Antibody Fv against Hamiltosporidium thioredoxin: mutant-by-mutant notes

The target was thioredoxin from Hamiltosporidium; the sequence used may be one domain of it. Thioredoxins are small redox proteins with a Trp-Cys-Gly-Pro-Cys active-site motif, and target Trp32 and Cys33 belong to it. The structures and rankings below all came from a structure prediction model; none was measured.

Target sequence: MLRHIQIESKEQYFDILKKNNTIGFVKMYATWCGPCNTMSKELERYSLPIPVNLYEIDIDKVSELAVEYKIRNIPALLVVTAEGKQIDLLLGYKDVNVFESLVTKHLDK

The binder was an antibody Fv, a heavy-chain and a light-chain variable domain. Residues are numbered sequentially along each chain, not by an antibody scheme.

Starting design: VH: EVQLLESGGGLVQPGGSLRLSCAASGFTIGNTANSWVRQAPGKGLEWVSTISIDGDSTYDAESVKGRFTISRDNSKNTLYLQMNSLRAEDTAVYYCAKLTIEMDDGRYSKYLDPWGQGTLVTVSS VL: QSALTQPRSVSGSPGQSVTISCTGTRSVVDKAYDFSWYQQHPGKAPKVIIYDDSKRPSGVPDRFSGSKSGNTASLTISGLQAEDEADYYCSASVVLPVLFGGGTKVTVL

Folding the sequences together gives this model.
Amino acid sequence: MLRHIQIESKEQYFDILKKNNTIGFVKMYATWCGPCNTMSKELERYSLPIPVNLYEIDIDKVSELAVEYKIRNIPALLVVTAEGKQIDLLLGYKDVNVFESLVTKHLDK
Amino acid sequence: EVQLLESGGGLVQPGGSLRLSCAASGFTIGNTANSWVRQAPGKGLEWVSTISIDGDSTYDAESVKGRFTISRDNSKNTLYLQMNSLRAEDTAVYYCAKLTIEMDDGRYSKYLDPWGQGTLVTVSS
Amino acid sequence: QSALTQPRSVSGSPGQSVTISCTGTRSVVDKAYDFSWYQQHPGKAPKVIIYDDSKRPSGVPDRFSGSKSGNTASLTISGLQAEDEADYYCSASVVLPVLFGGGTKVTVL
């Protein structure tokens, strides 16, 4: 199961990461970004046999997080620790097979 | 022909109110982020306020927060700036501007283009 | 009061080059992704001449060039012409608020 968690503030983001205490997946996007919208529609139909959190960050609404991770290209997929440390980054449109590979890479330990 | 035309400037007493309008033509204002920028006589440019593309978020300079409100009416293709509790230091030419977004291979950048011609607001007794 | 510092004025003779610096504080530069430059003739609205540090919008002559190094953006006007006499403002943008420098008056001797 892929859980889509909309982030509304920097404080909320770090609180949720700490509470969940596991590796998180982050999607950086904007509403005016066509490739972002395409990737979001594909991920909405995608499902996993285990629960995975996908944190969704609109760079216009939560710009502090785009600055925190120095995200200049969108869409972007990040892998973060429970403390919010970036441990992987994929830039540009990625299909669900690439996302699945990213999840497998980081959840196998 | 993307154009912006400000109106509603004038002379107002301290503590008074004024509403500026910015009529857009050649584009749909509801599909863009838009800003107000002011310039006091003989001084530089100062960002005042920005409204997001979806209109759900507004951002104000600290100097005007709580006194000025940016808004828009998509049916009239018009941006507004409601100015309350006006002070002498608010005297300026007020420009509206479209926030243009360029995207090249996923990299984005933003800048103000086009600008209107400006409307003068004078706050004086 | 400006977080972006520009020289008050620069001057040059026709055909020469002039360079305008724009230096930000660490806090501004850490938040800003790119710099833009605006030209303003007396009594006129500003006009963008450089965005994304070095890109020119259509219709801007190639004698205008921009660059960035560390905390400093630079605008260079080569082949200076009488119509280049104007005020020039640098701007740094994070995703949404826009910051301006104090402006530089270019005088053509």

In its predicted pose, the starting design sat over target Trp32 and Cys33, the stretch from Asp58 to Val67, and the loop from Lys70 to Ile74. Heavy-chain CDR-H3 supplied much of the contact. Tyr108 packed on target Trp32, Ile59, Arg72 and Ile74, and its side chain hydrogen-bonded to the backbone of target Ile71. Gly106 and Tyr108 each paired backbone to backbone with the target, at Ile74 and Arg72 respectively. Met103, Ile101 and, from CDR-H2, Ile53 packed on target Trp32. Heavy-chain Lys110 formed a salt bridge with target Asp60, and Asp54 formed one with target Lys61. On the light chain, Asp34 and Asp52 both formed salt bridges with target Arg72, while Tyr33 lay against target Ala66, Val67, Ile71 and Arg72.

Each mutant was compared with the running best and took its place only if it ranked higher.

1. The first replacement was heavy-chain arginine 107 to aspartate, in CDR-H3. The mutant ranked far lower, and the starting design stayed the running best. Arg107 had packed on target Arg72 despite the like charge. Aspartate should in principle attract that arginine, but the model gave no pose reliable enough to show where it went. The contacts therefore leave the large predicted loss unexplained.

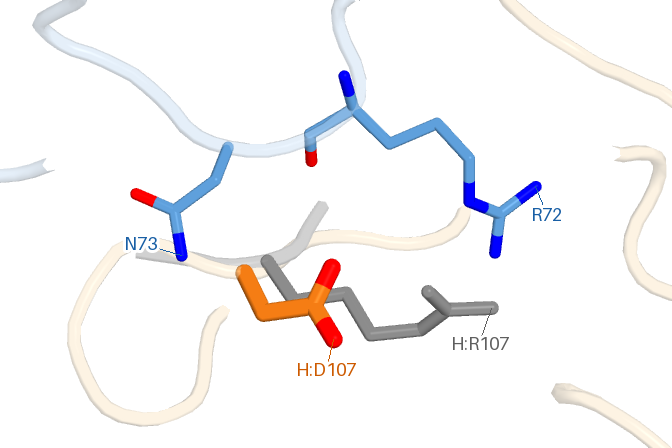
Heavy-chain arginine 107 to aspartate near target Arg72 and Asn73, with the old side chain in gray, the new one in orange and target residues in blue. These views use one predicted model apiece and draw its polar contacts as dashes; the description keeps to bonds found in a majority of the models.

2. Next came light-chain aspartate 52 to tryptophan, in CDR-L2. It ranked lower and was not kept. Asp52 had formed a salt bridge with target Arg72; Trp52 made no lasting contact with the target. Heavy-chain Tyr108 also lost its side-chain bond to the backbone of target Ile71 and its backbone pairing with Arg72. The likely reason is the loss of a negative charge facing a positive one.

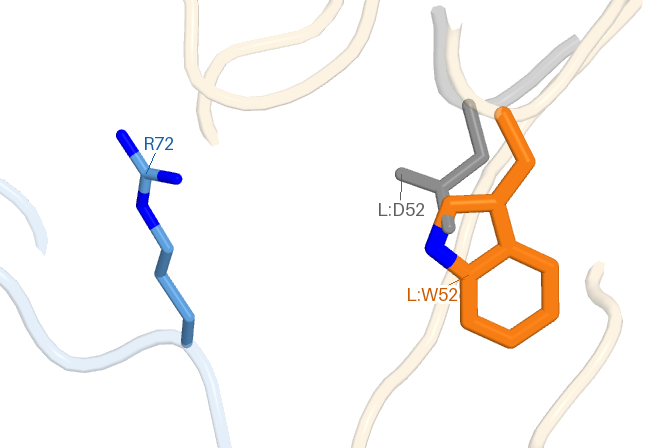
Light-chain aspartate 52 to tryptophan, beside target Arg72.

3. In CDR-H2, heavy-chain aspartate 56 to glutamine left the ranking about level, so the running best was unchanged. Asp56 had touched target Lys61 only lightly, and Gln56 held no steady contact at all. Elsewhere, heavy-chain Met103 stopped packing on target Ile74, and light-chain Tyr33 lost its bonds to the backbone of Ala66 and Val67. Asp56 probably contributed little in this pose, which would fit the flat result.

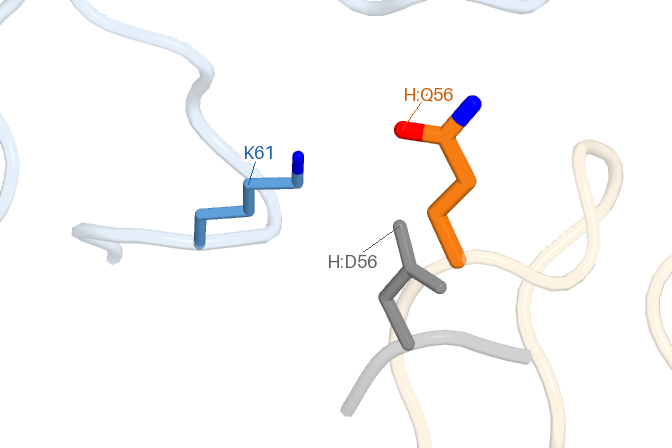
Heavy-chain aspartate 56 to glutamine, near target Lys61.

4. Heavy-chain tyrosine 108 to proline, in CDR-H3, brought a large predicted loss and was dropped. Tyr108 had combined broad packing on target Trp32, Ile59, Arg72 and Ile74 with hydrogen bonds to Ile71 and Arg72. The proline mutant gave no dependable pose, so its own contacts cannot be read. Proline has neither an aromatic ring nor a hydroxyl, and that probably cost the design much of this contact.

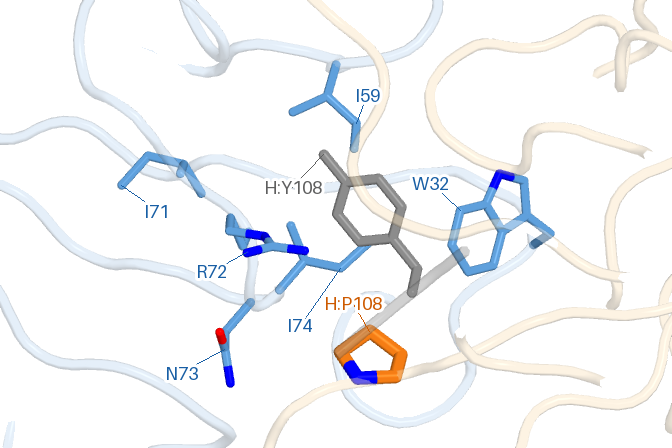
Heavy-chain tyrosine 108 to proline, with target Trp32, Ile59, Ile71, Arg72, Asn73 and Ile74.

5. Light-chain aspartate 52 was then replaced again, this time aspartate 52 to glutamine. The mutant ranked lower, and the running best stood. The old residue's salt bridge with target Arg72 was again at stake, and the new pose was too uncertain to interpret. Glutamine is polar and close to aspartate in size but uncharged, so this result, like that of tryptophan, is consistent with a need for negative charge here.

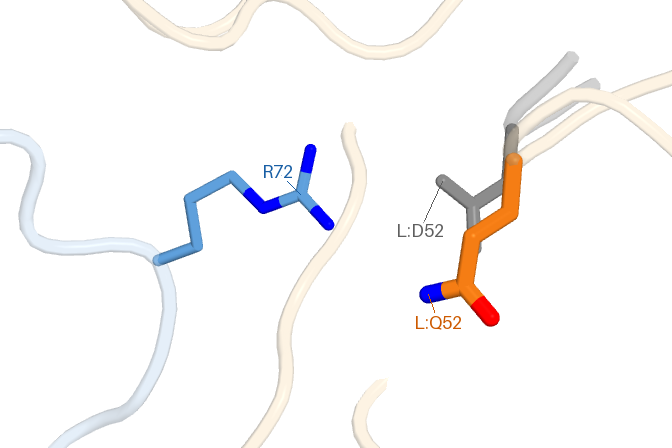
Light-chain aspartate 52 to glutamine, beside target Arg72.

6. Heavy-chain aspartate 54 to tyrosine, in CDR-H2, came out about even and was not carried forward. Asp54 had formed a salt bridge with target Lys61. Tyr54 instead hydrogen-bonded to target Thr31 and Asp58 and packed on Asp58, Asp60 and Lys61. In exchange, heavy-chain Ile53 no longer packed on Trp32, Tyr59 lost its bond to the backbone of Asp60, and Asp105 lost its backbone bond to Asn73. The new contacts may simply have offset the lost ones.

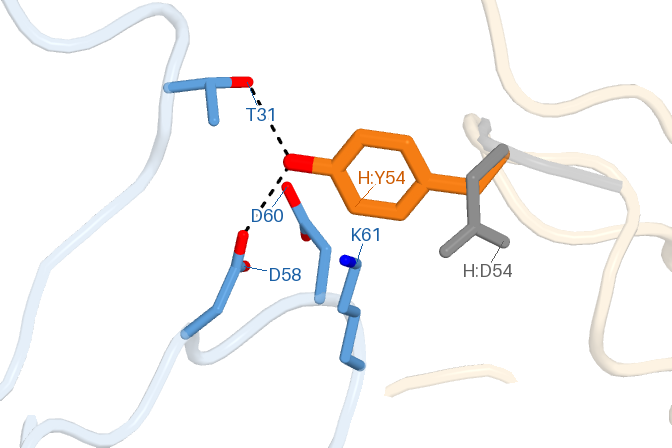
Heavy-chain aspartate 54 to tyrosine, with the old binder laid onto the new pose and target Thr31, Asp58, Asp60 and Lys61 drawn.

7. Heavy-chain arginine 107 to tryptophan put a large aromatic side chain at the CDR-H3 position tried earlier with aspartate. The modelled interface deteriorated badly, and the mutant was rejected. Arg107 had packed on target Arg72; no trustworthy pose showed what Trp107 did instead. Neither an acidic nor a bulky aromatic residue was tolerated, but the contacts do not say why.

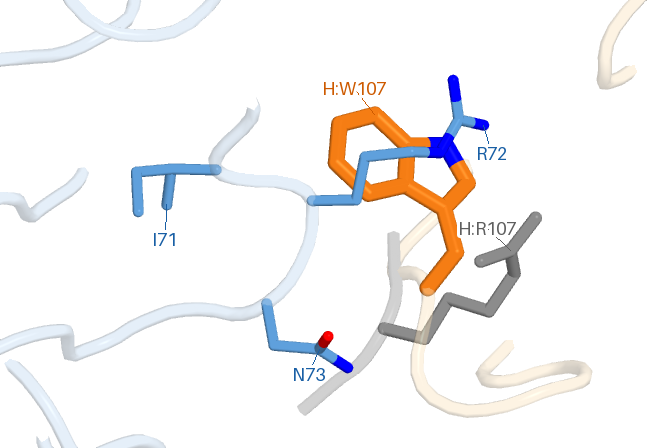
Heavy-chain arginine 107 to tryptophan, with target Ile71, Arg72 and Asn73.

8. Heavy-chain glycine 106 to glutamine, also in CDR-H3, ranked lower and was set aside. The backbone pairing with target Ile74 survived, and Gln106 even added packing on target Gly92 and a side-chain bond to the backbone of Tyr93. However, heavy-chain Asp105 lost its backbone bond to Asn73, and light-chain Tyr33 lost its bonds to the backbone of Ala66 and Val67. Fitting a larger side chain where glycine had none may have disturbed these neighbors.

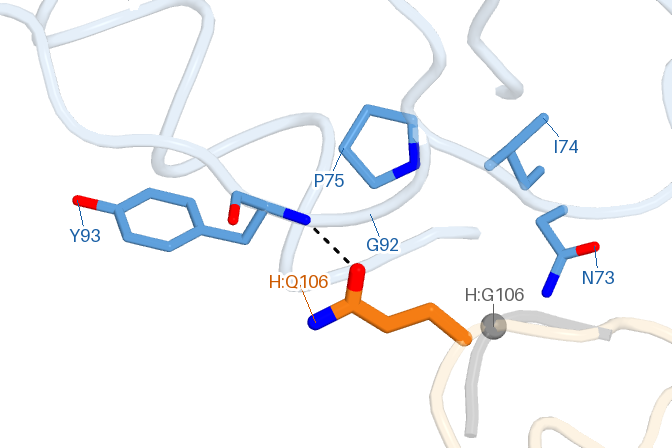
Heavy-chain glycine 106 to glutamine, with target Asn73, Ile74, Pro75, Gly92 and Tyr93.

9. Light-chain tyrosine 33 to phenylalanine, in CDR-L1, ranked higher and became the running best. Tyr33 had bonded through its side chain to the backbone of target Ala66, Val67 and Ile71. Phe33 lost those bonds along with the hydroxyl but still packed on Ala66, Val67 and Arg72, while heavy-chain Tyr108 gained packing on Ile71. A plausible reason is that the less polar ring suited the largely apolar surface of Ala66 and Val67 better.

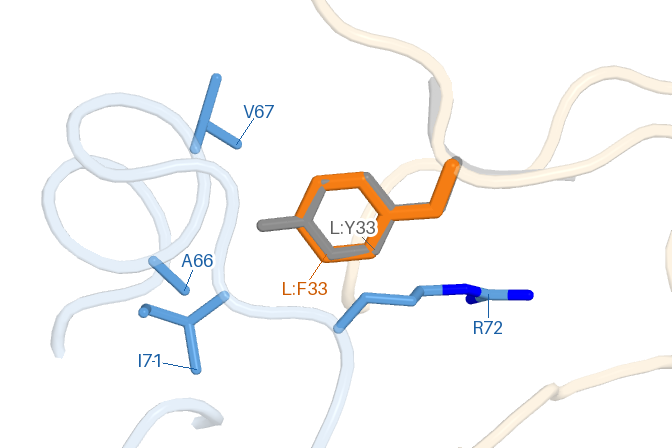
Light-chain tyrosine 33 to phenylalanine, with target Ala66, Val67, Ile71 and Arg72.

10. With Phe33 in place, heavy-chain tyrosine 108 to tryptophan ranked lower, so tyrosine was retained. Trp108 kept the packing on target Trp32, Ile59, Arg72 and Ile74 and the backbone pairing with Arg72, and its side chain bonded to the backbone of Arg72. It lost the packing on Ile71 and the side-chain bond to that residue's backbone. An aromatic ring alone was apparently not enough; tyrosine's size and hydroxyl seemed to matter too.

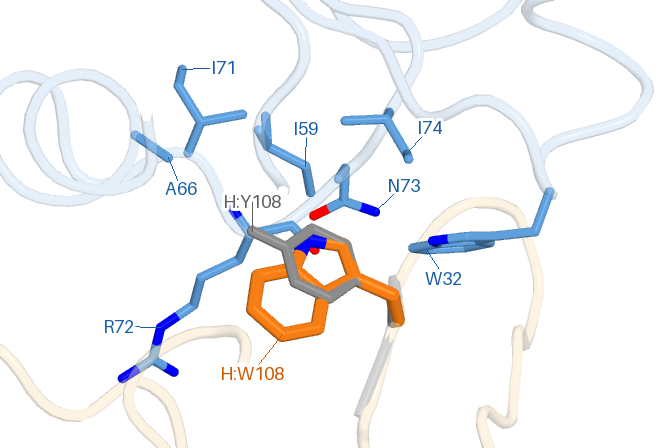
Heavy-chain tyrosine 108 to tryptophan, with target Trp32, Ile59, Ala66, Ile71, Arg72, Asn73 and Ile74.

11. Heavy-chain arginine 107 to glutamine gave a predicted loss, though a smaller one than aspartate or tryptophan had given at this position, and it was not adopted. Arg107 had sat near the like-charged target Arg72. Gln107 removed that repulsion and packed on target Asn73, yet light-chain Asp34 lost its salt bridge with Arg72. That lost bridge may account for part of the drop; what arginine itself contributed remained unclear.

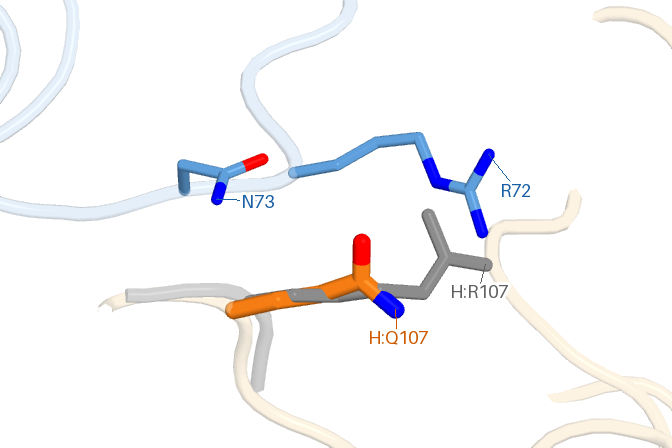
Heavy-chain arginine 107 to glutamine, near target Arg72 and Asn73.

12. Heavy-chain isoleucine 53 to valine, in CDR-H2, improved the modelled interface, and the mutant became the running best, now carrying both Phe33 and Val53. The residue packed on target Trp32 before and after. The other changes looked unhelpful if anything: heavy-chain Asp54 came close to the like-charged target Asp58, and light-chain Asp34 stopped packing on Arg72. The slightly smaller side chain may have fitted better against Trp32, but the listed contacts do not show it.

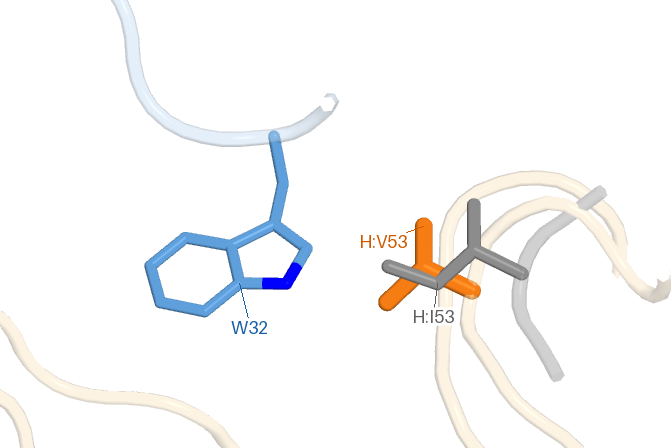
Heavy-chain isoleucine 53 to valine, beside target Trp32.

13. Heavy-chain serine 57 to alanine, also in CDR-H2, made no real difference to the ranking and was not carried forward. Both residues packed on target Lys61, and heavy-chain Asp56 gained packing on the same lysine. The serine hydroxyl had made no hydrogen bond to the target, which probably explains why its removal mattered so little.

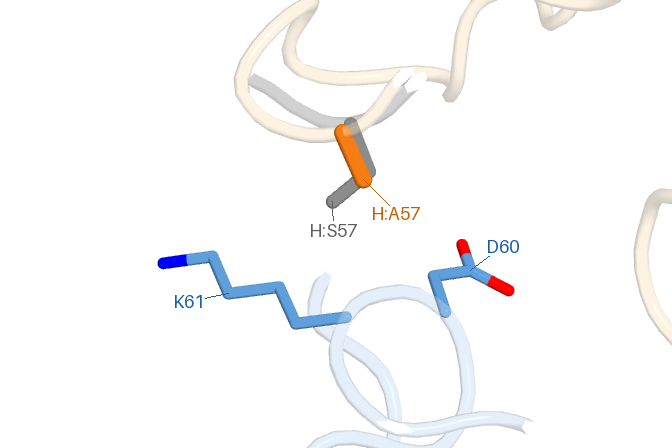
Heavy-chain serine 57 to alanine, with target Asp60 and Lys61.

14. Light-chain lysine 31 to arginine, in CDR-L1, ranked level with the running best, which was kept. Lysine and arginine both packed on target Val67. Since the replacement preserved the positive charge and the long side chain, an unchanged prediction is unsurprising.

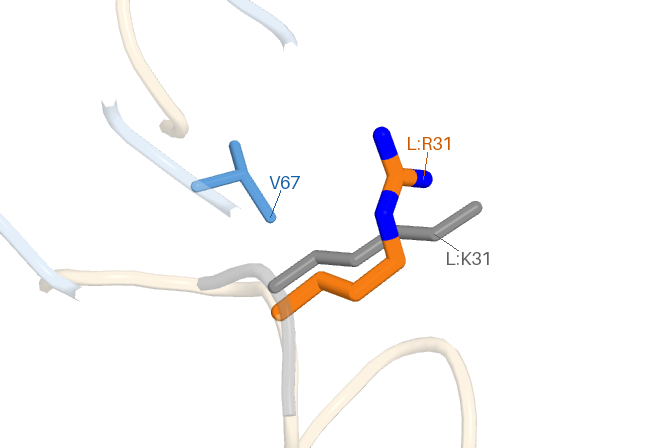
Light-chain lysine 31 to arginine, beside target Val67.

15. Heavy-chain tyrosine 108 to arginine ranked far lower and was discarded. In the running best, Tyr108 packed on target Trp32, Ile59, Ile71, Arg72 and Ile74 and bonded through its side chain to the backbone of Ile71. The arginine mutant had no pose firm enough to compare. Arginine lacks the aromatic ring and would bring a positive charge toward target Arg72, a likely handicap.

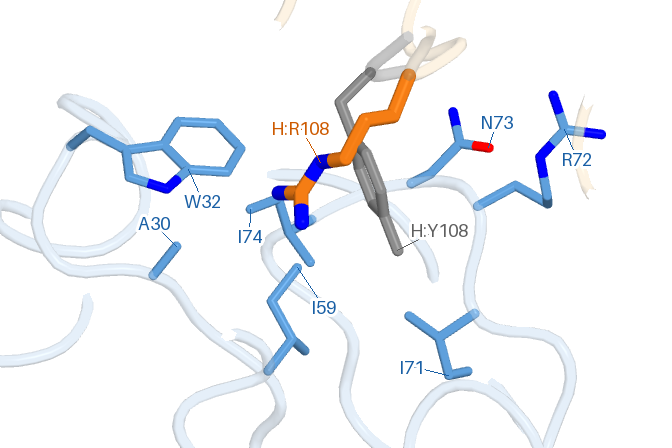
Heavy-chain tyrosine 108 to arginine, laid onto the earlier design's pose, with target Ala30, Trp32, Ile59, Ile71, Arg72, Asn73 and Ile74.

16. Heavy-chain aspartate 105 to glycine, in CDR-H3, was predicted to be neutral, and the running best remained. Asp105 had by then only a marginal contact with target Asn73, and Gly105 had the same. With so little side-chain involvement, there was probably little to lose.

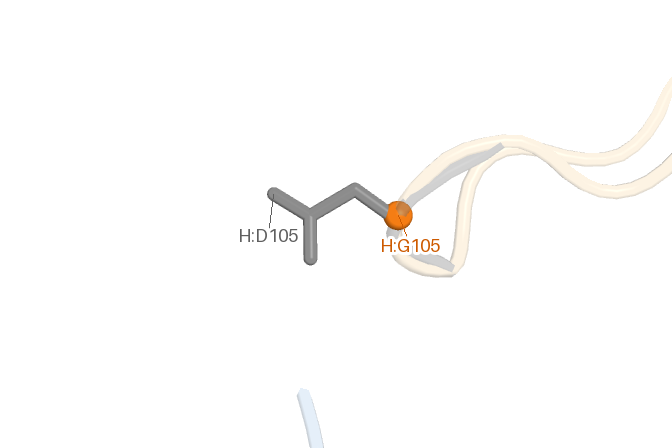
Heavy-chain aspartate 105 to glycine, with no target residue close enough to be drawn.

17. Heavy-chain isoleucine 101 to valine, in CDR-H3, ranked lower and was not kept. Both side chains packed on target Trp32, and the mutant even gained packing on target Arg72 from heavy-chain Arg107 and light-chain Asp34. Valine's smaller apolar surface may have filled this spot less well, although the contacts do not demonstrate it.

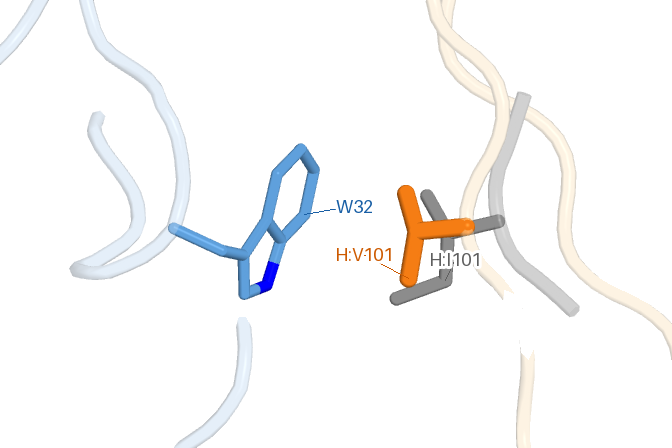
Heavy-chain isoleucine 101 to valine, beside target Trp32.

The overall best was therefore the mutant from trial 12, with light-chain tyrosine 33 to phenylalanine and heavy-chain isoleucine 53 to valine. It ranked far higher than the starting design, and its interface was predicted with moderate confidence.

Final design: VH: EVQLLESGGGLVQPGGSLRLSCAASGFTIGNTANSWVRQAPGKGLEWVSTISVDGDSTYDAESVKGRFTISRDNSKNTLYLQMNSLRAEDTAVYYCAKLTIEMDDGRYSKYLDPWGQGTLVTVSS VL: QSALTQPRSVSGSPGQSVTISCTGTRSVVDKAFDFSWYQQHPGKAPKVIIYDDSKRPSGVPDRFSGSKSGNTASLTISGLQAEDEADYYCSASVVLPVLFGGGTKVTVL

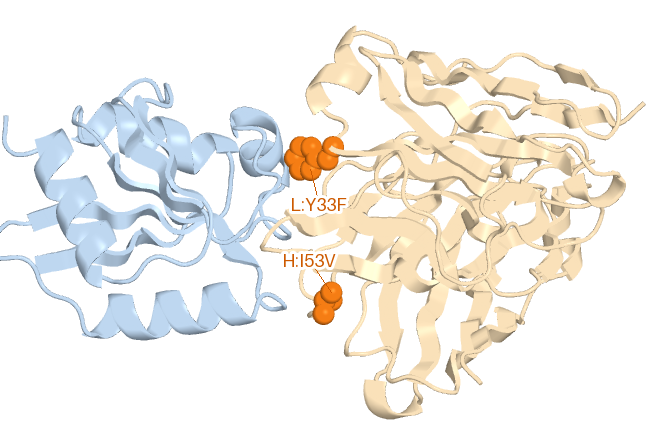
The whole final complex, with the target in pale blue, the binder in pale orange and the side chains that differ from the start as orange spheres.

What this target wanted from a binder, as far as the predictions go, was first a tyrosine at heavy-chain 108. It reached target Trp32, Ile59, Ile71, Arg72 and Ile74, and proline, tryptophan and arginine all ranked lower there. Target Arg72 favored an acidic partner at light-chain 52, where tryptophan and glutamine both fell short. Light-chain Asp34 bridged the same arginine but was never replaced.

Target Trp32 favored small-to-medium apolar side chains, with the best size depending on position: valine over isoleucine at heavy-chain 53, but isoleucine over valine at 101. At light-chain 33, facing target Val67 and Ile71, phenylalanine was preferred to tyrosine. Heavy-chain Lys110 paired with target Asp60 in the final model, a sensible charge match that went untested.

The predictions advised against replacing heavy-chain Arg107, where aspartate, tryptophan and glutamine all ranked lower for reasons the contacts leave open, and against glutamine at Gly106. Heavy-chain 54, 56, 57 and 105 and light-chain 31 each accepted the one replacement tried without a clear change, which makes them reasonable places to vary, though not proven free ones.